Designing a minibinder against a Vibrio OB fold protein

The target is a MalK-like OB fold domain-containing protein from Vibrio, possibly just one domain of it. Its site consists mostly of loops and strands, with charged side chains surrounding a few aromatic ones.

Target sequence: MDEPINIIEATIRACNSKIYVELGNQSWLHIPEHQQDKLKMYIDQPVEFGIRPDFITLAKHNEQLNTIQGKITELHCKDNVQHISFELANSLITSKVRGRMVTSKNIGEYFRFNFDTYFSHIFDLETHSNITI

Starting binder, 91 residues: MSLSRRQKREIIRDLFELFEDLREAVREIFRELRQELQDLLEEEEENGDESDEEFRERIMQILREYREIFHRLIDFYMRQMEDYVEFELSQ

Co-folded model of the target and the binder:
Amino acid sequence: MDEPINIIEATIRACNSKIYVELGNQSWLHIPEHQQDKLKMYIDQPVEFGIRPDFITLAKHNEQLNTIQGKITELHCKDNVQHISFELANSLITSKVRGRMVTSKNIGEYFRFNFDTYFSHIFDLETHSNITI
Amino acid sequence: MSLSRRQKREIIRDLFELFEDLREAVREIFRELRQELQDLLEEEEENGDESDEEFRERIMQILREYREIFHRLIDFYMRQMEDYVEFELSQ
């Protein structure tokens, strides 16, 4: 509630009868089954991809699904919570993790971030209405 | 592993904070469910041709979808708690 959602420019794509969301840098995210039908009319159209920082985490060693590289640009720590800002193409995205996962020496380095799209939303670019509800 | 008393208290406190994060996320998902059911009701009021069985099936489908979402949400935060503890014990 108190944290802003990440709003990222994206494009809806279709491949092999499945719908994906493409972020900058040609990074494709798998979207969940319950969102598929709601996005059929947006194929090849620009949209806004929304995801809370809670659902972007540092990827585990063998985690591949919905994992994208991003360059850490800022780090804000309060208590044992880190808000990690990273750059993906032209978008600035924030991840929220607990613990000391990174330090200031990691600023400028590339890390793998996992996007849990099960909890993401797609918004109409013009109206900002939530398409996936 | 050799953890100080302070470190143990910090780990437990952080787990409670993750539980609070889960509680907040549950409230947000519930607001989404409420919106879907309200949208369904508005559609039903605009379209009077739907049978009671069709209306009931639409409600059941929404509830099944959200049951899965809630299960996955709980699973997500439980894994975050587990990962956090494993990370702290490896320090």

The binder touches the site with two helices. The first makes mainly polar contacts, while the second lies against target Phe55, Tyr118 and Phe119. All structures and binding outcomes here come from computation, not experiment. Each design is built on and compared with the baseline, the best design so far. Substitutions are always in the binder, and target residues are labelled as such.

Predicted binding for Leu18→Met/Ala25→His is stronger than for the starting design. Met18 rests on target Arg98, as leucine did. Ala25 only grazed target Arg52, whereas His25 reaches target Met1 and Phe55 and hydrogen bonds to target Asp54. Binder Glu17 also gains a salt bridge to target Arg98. A polar ring filling the space beside alanine is a plausible source of the gain, though neither substitution is tested alone. Both enter the baseline.

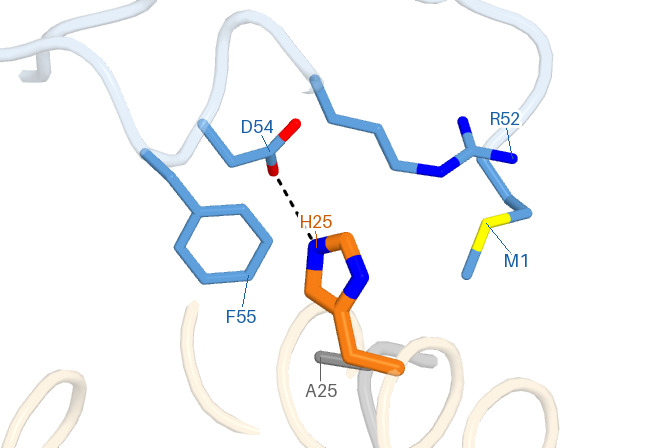
Ala25→His beside target Met1, Arg52, Asp54 and Phe55, with the old side chain gray, the new one orange and target residues blue. Dashes in these pictures mark polar contacts in a single prediction; the text goes by what most predictions agree on, which may be fewer bonds.

With Glu17→Leu/Arg72→Tyr/Phe76→Val/Tyr77→Pro, predicted binding gets far worse, and no reliable bound arrangement emerges. In the baseline, Glu17 and Arg72 form salt bridges with target Arg98 and Asp116, while Phe76 and Tyr77 cover target Phe55. The replacements remove both charges and shrink that cover, and proline may also disrupt the second helix.

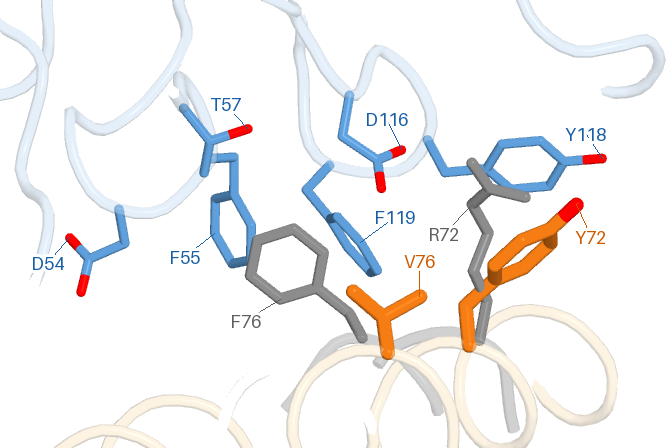
Arg72→Tyr and Phe76→Val overlaid on the baseline's pose, near target Phe55, Asp116, Tyr118 and Phe119.

Modeling suggests that, upon Asp14→Tyr/Glu24→Val/Glu32→Tyr/Gln80→Asn, the binder loses much of its affinity. Its position on the target becomes uncertain. Asp14 and Glu32 had hydrogen bonded to target Asn80 and His121, and bulky tyrosines may fit these polar spots poorly. Glu24 had touched target Met1, and Gln80 had only brushed target Thr57.

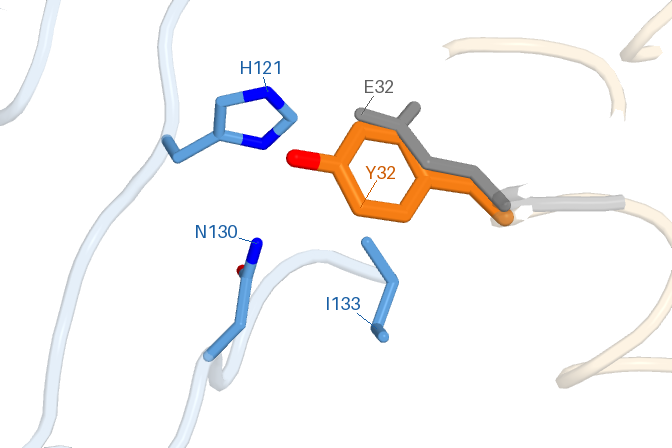
Glu32→Tyr with target His121, Asn130 and Ile133.

Computed binding strength for His25→Gln/Asp83→Glu is lower than for the baseline. Gln25 touches target Arg52 and Phe55 but lacks the histidine's hydrogen bond to target Asp54. Glu83 keeps the salt bridge to target Lys60. Elsewhere, binder Glu28 loses its pairing with target Arg52 and binder Glu65 leaves target His34, so the cost may be spread over several positions.

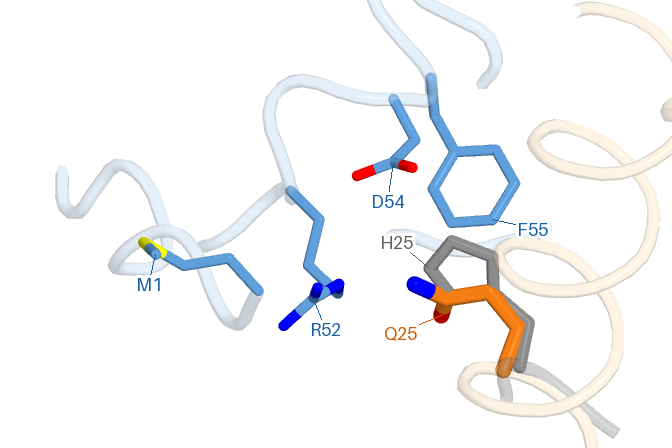
His25→Gln among target Met1, Arg52, Asp54 and Phe55.

When it comes to Asp39→Asn, predicted binding gets better. Asp39 had no stable contact, and Asn39 only skims target Ile133, while binder Ile69 gains contact with target Phe119. These small changes do not clearly explain the gain. Removing a negative charge near the target's C-terminus, and from an acidic stretch of the binder, may help. Asn39 is carried forward.

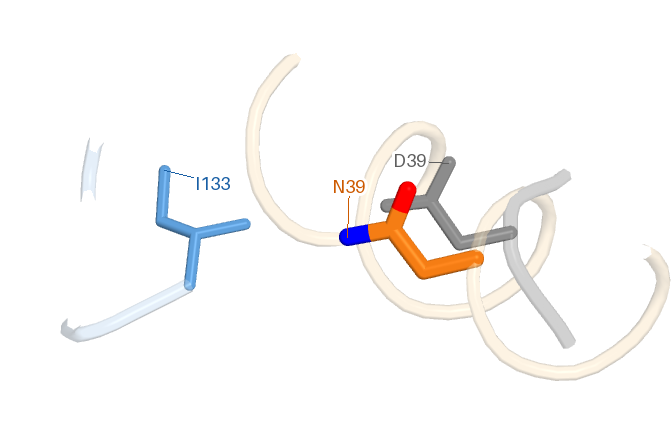
Asp39→Asn next to target Ile133.

Upon Gln80→Lys, the binder loses modeled affinity. Glutamine hardly met target Thr57, whereas lysine hydrogen bonds to the backbone of target Asp54, and binder Glu32 gains packing against target His121. The contacts do not account for the loss, a reminder that an added hydrogen bond need not improve an interface.

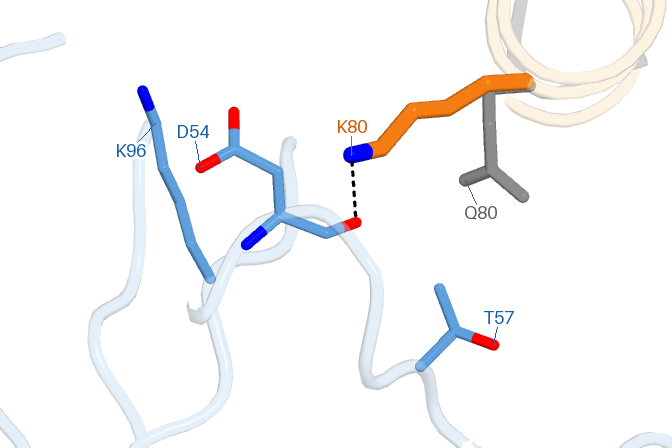
Gln80→Lys with target Asp54, Thr57 and Lys96.

Predicted binding for His25→Asn/Glu65→Ile is about level with the baseline, which stays unchanged. Asn25 keeps only the contact with target Phe55, and Ile65 lies against target His34 as glutamate did. Binder Glu28 again loses its salt bridge to target Arg52. Either that bridge and the histidine's hydrogen bond are dispensable, or Ile65 makes up for them.

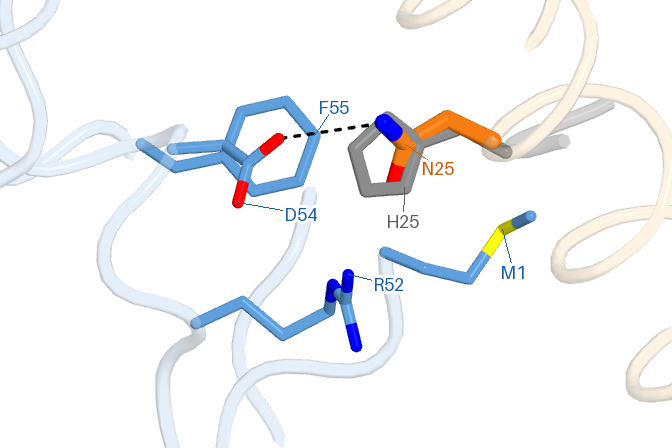
His25→Asn facing target Met1, Arg52, Asp54 and Phe55.

With Asp21→Glu/Arg72→Leu/Tyr77→Asn/Phe87→Tyr, computed binding gets much worse. Glu21 preserves the salt bridges to target Lys96 and Arg98, and Tyr87 adds a hydrogen bond to the backbone of target Arg100. Leu72, however, keeps only target Tyr118, giving up the arginine's salt bridge to target Asp116 and its contact with target Phe119. Asn77 loses the tyrosine's light touch on target Asp54 and Phe55. The losses along the second helix are the likeliest cause.

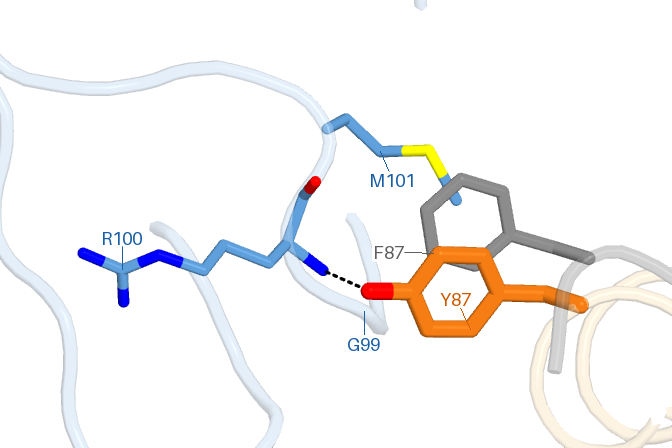
Phe87→Tyr alongside target Gly99, Arg100 and Met101.

Modeling suggests that, upon Glu24→Arg/Glu28→Tyr/Glu32→Asp/Ile69→Leu, the binder gains affinity. Position 24 trades contact with target Met1 for a salt bridge to target Glu3, despite lying near the positive target Lys96. Tyr28 gives up the salt bridge to target Arg52 but rests against that residue and target Asp2, and hydrogen bonds to the backbone of target Glu3. Binder Arg31 now pairs with target Asp2 as well.

Asp32 retains the hydrogen bond to target His121, and Leu69 sits on target Tyr118 and Phe119, where isoleucine met target His34 and Phe119. Replacing two glutamates near the target's acidic N-terminus probably improves the charge match, although no single substitution can be credited. All four join the baseline.

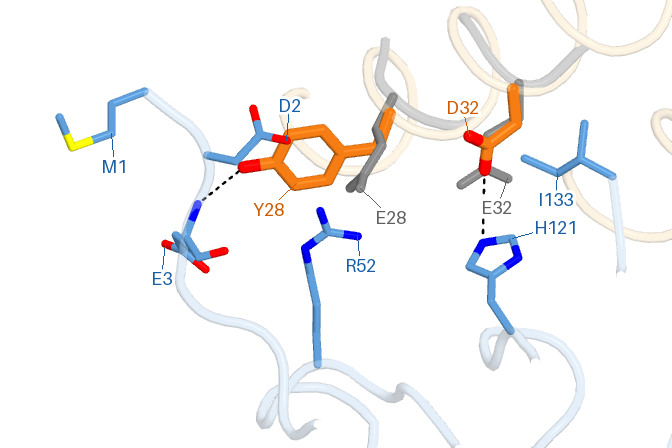
Glu28→Tyr and Glu32→Asp with target Met1, Asp2, Glu3, Arg52, His121 and Ile133.

Expected binding strength for Phe30→Met is about the same as for the baseline. Neither side chain makes a lasting contact with the target, which fits the neutral result. Phe30 stays.

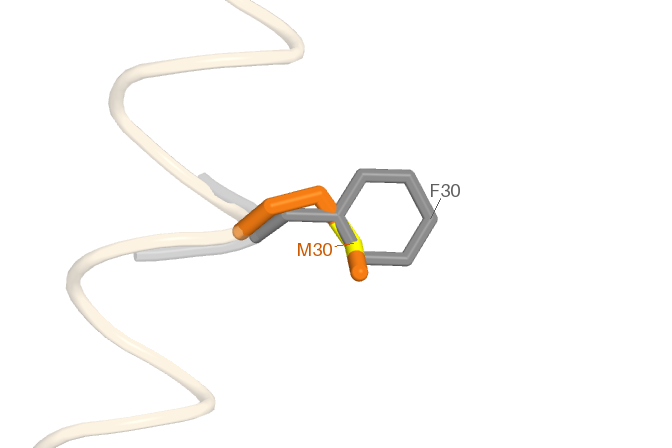
Phe30→Met, with no target residue near enough to draw.

For Arg24→Phe/Gln35→Met/Leu73→Tyr/Phe76→Tyr, predicted binding gets far worse, leaving no dependable model of the complex. Phenylalanine cannot reproduce the salt bridge from Arg24 to target Glu3, and Gln35 had rested on target Ile133. Leu73 and Phe76 both sat against target Phe55 and Phe119, where tyrosines might crowd the patch or bury hydroxyl groups without partners.

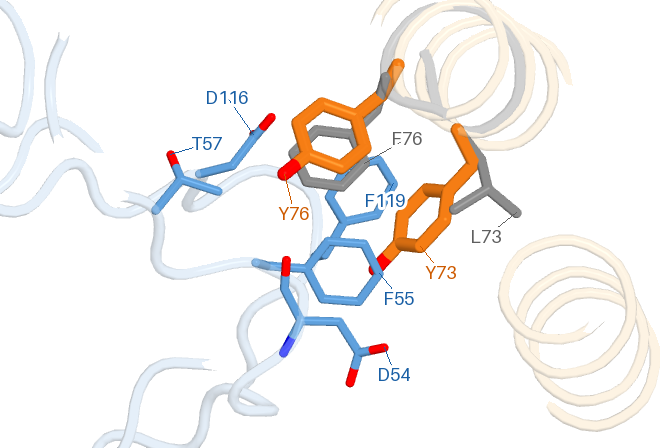
Leu73→Tyr and Phe76→Tyr superposed on the baseline's pose, near target Asp54, Phe55, Thr57 and Phe119.

Upon Tyr28→Phe/Arg31→Ile/Glu68→Asp/Leu73→Thr, the binder suffers a large loss of modeled affinity. Phe28 and Ile31 no longer hold the target, suggesting that the tyrosine hydroxyl and arginine charge helped secure its N-terminus. The smaller Thr73 keeps target Phe119 but loses target Phe55, and binder Asp21 loses its bridge to target Lys96. Position 68 stays marginal beside target Tyr118. Both helices thus give up contacts.

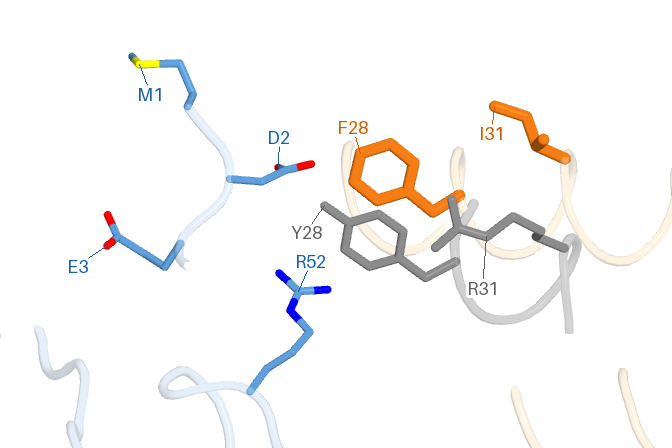
Tyr28→Phe and Arg31→Ile beside target Met1, Asp2, Glu3 and Arg52.

Predicted binding for Tyr28→His/Glu36→Ile/Glu65→His/Glu88→Leu is weaker than for the baseline. His28 hydrogen bonds to target Asp2 instead of the backbone of target Glu3. Binder Arg24 shifts from target Glu3 to Asp2, and binder Arg31 loses its bridge there. Ile36 still touches target Ile133 but cannot pair with target Lys38. His65 remains on target His34, and position 88 had little contact to lose. The lost salt bridges plausibly explain the decline.

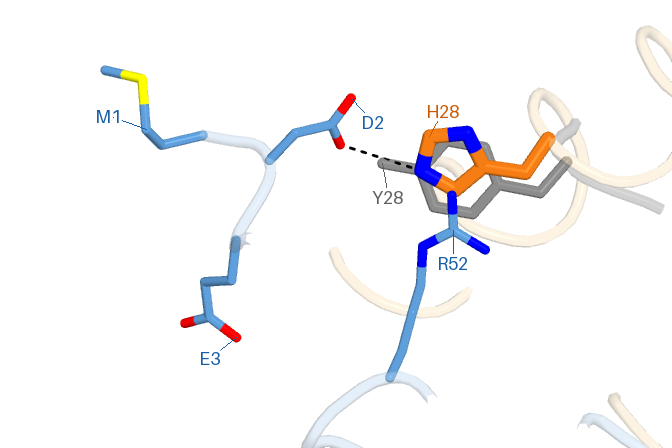
Tyr28→His with target Met1, Asp2, Glu3 and Arg52.

With Asp14→Asn/Arg72→Gln/Leu73→Val/Phe87→Tyr, computed binding gets far worse and the binder's placement is unresolved. Glutamine cannot replace the salt bridge from Arg72 to target Asp116, and valine has less reach than Leu73 toward target Phe55 and Phe119. These look like the more damaging changes, since asparagine could in principle still hydrogen bond to target Asn80 and Phe87 has no stable contact in this baseline.

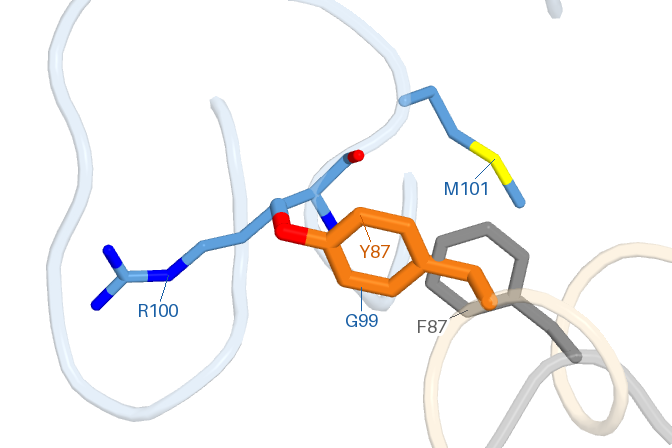
Phe87→Tyr with target Gly99, Arg100 and Met101.

Modeling suggests that, upon Gln38→Glu/Glu65→Thr, the binder roughly retains its affinity. Position 38 stays out of steady contact, and Thr65 touches target His34 as glutamate and isoleucine did, so this spot appears tolerant. Binder Phe76 loses contact with target Phe119 at no evident cost. Neither substitution is kept.

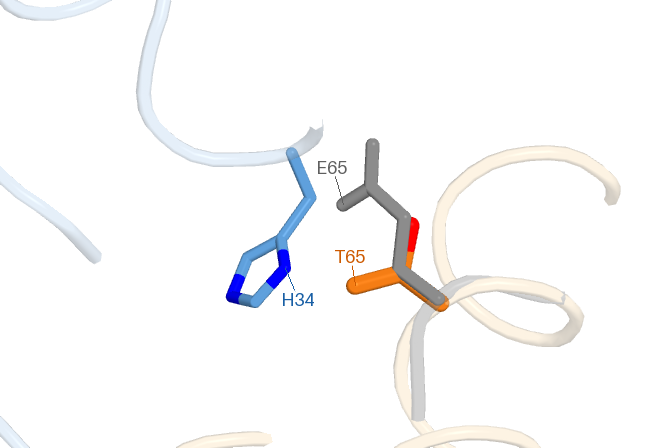
Glu65→Thr against target His34.

Predicted binding for Asp32→Glu/Arg72→Gln/Arg79→His/Phe87→Ala is far weaker than for the baseline, with no trustworthy bound structure. Glu32 served in earlier baselines, Arg79 only grazed target Lys60, and Phe87 was not steadily engaged. Suspicion therefore falls on removing the Arg72 salt bridge to target Asp116, although this substitution is never isolated.

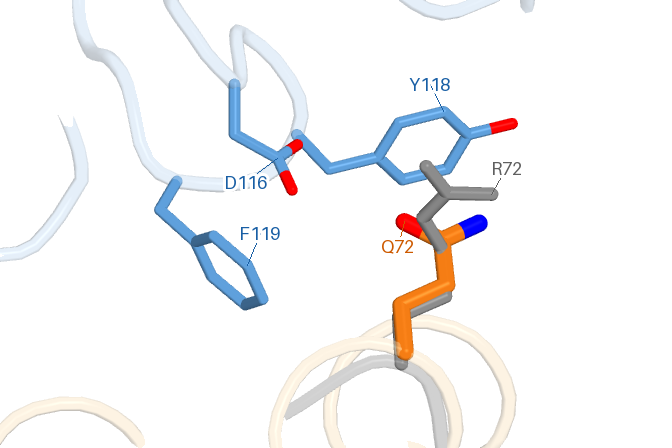
Arg72→Gln placed on the baseline's pose, beside target Asp116, Tyr118 and Phe119.

The best design overall carries Leu18→Met/Glu24→Arg/Ala25→His/Glu28→Tyr/Glu32→Asp/Asp39→Asn/Ile69→Leu. It is predicted to bind far better than the start, with a confidently modeled interface.

Final sequence: MSLSRRQKREIIRDLFEMFEDLRRHVRYIFRDLRQELQNLLEEEEENGDESDEEFRERIMQILREYRELFHRLIDFYMRQMEDYVEFELSQ

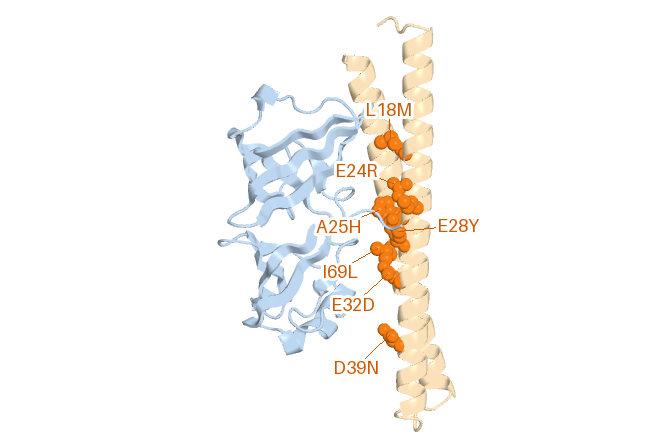
The final complex, with the target pale blue, the binder pale orange and side chains that differ from the start as orange spheres.

On the binder's second helix, the predictions favor a hydrophobic patch of Leu69, Leu73 and Phe76 over target Phe55, Tyr118 and Phe119. Beside it, Arg72 pairs with target Asp116 and Tyr77 hydrogen bonds to target Asp54. Every design that replaces binder residue 72, 73, 76 or 77 fares far worse in the models, though always with other substitutions present.

On the first helix, they favor charges matched to each part of the site. Acidic binder residues 17, 21 and 36 meet target Arg98, Lys96 and Lys38, while binder Arg24 and Arg31 meet target Glu3 and Asp2. Polar rings suit the stretch between, with binder His25 at target Asp54 and Phe55 and binder Tyr28 reaching the target's N-terminal backbone. Small acids at binder positions 14 and 32 supply hydrogen bonds to target Asn80 and His121, and neutral asparagine is preferred to aspartate at 39. Binder positions 30, 38 and 65 appear more forgiving.

The predictions argue against removing the charge at binder position 72, shrinking or adding hydroxyls to the hydrophobic patch, placing lysine at binder position 80, and trading the polar contacts at the target's N-terminus for purely hydrophobic side chains.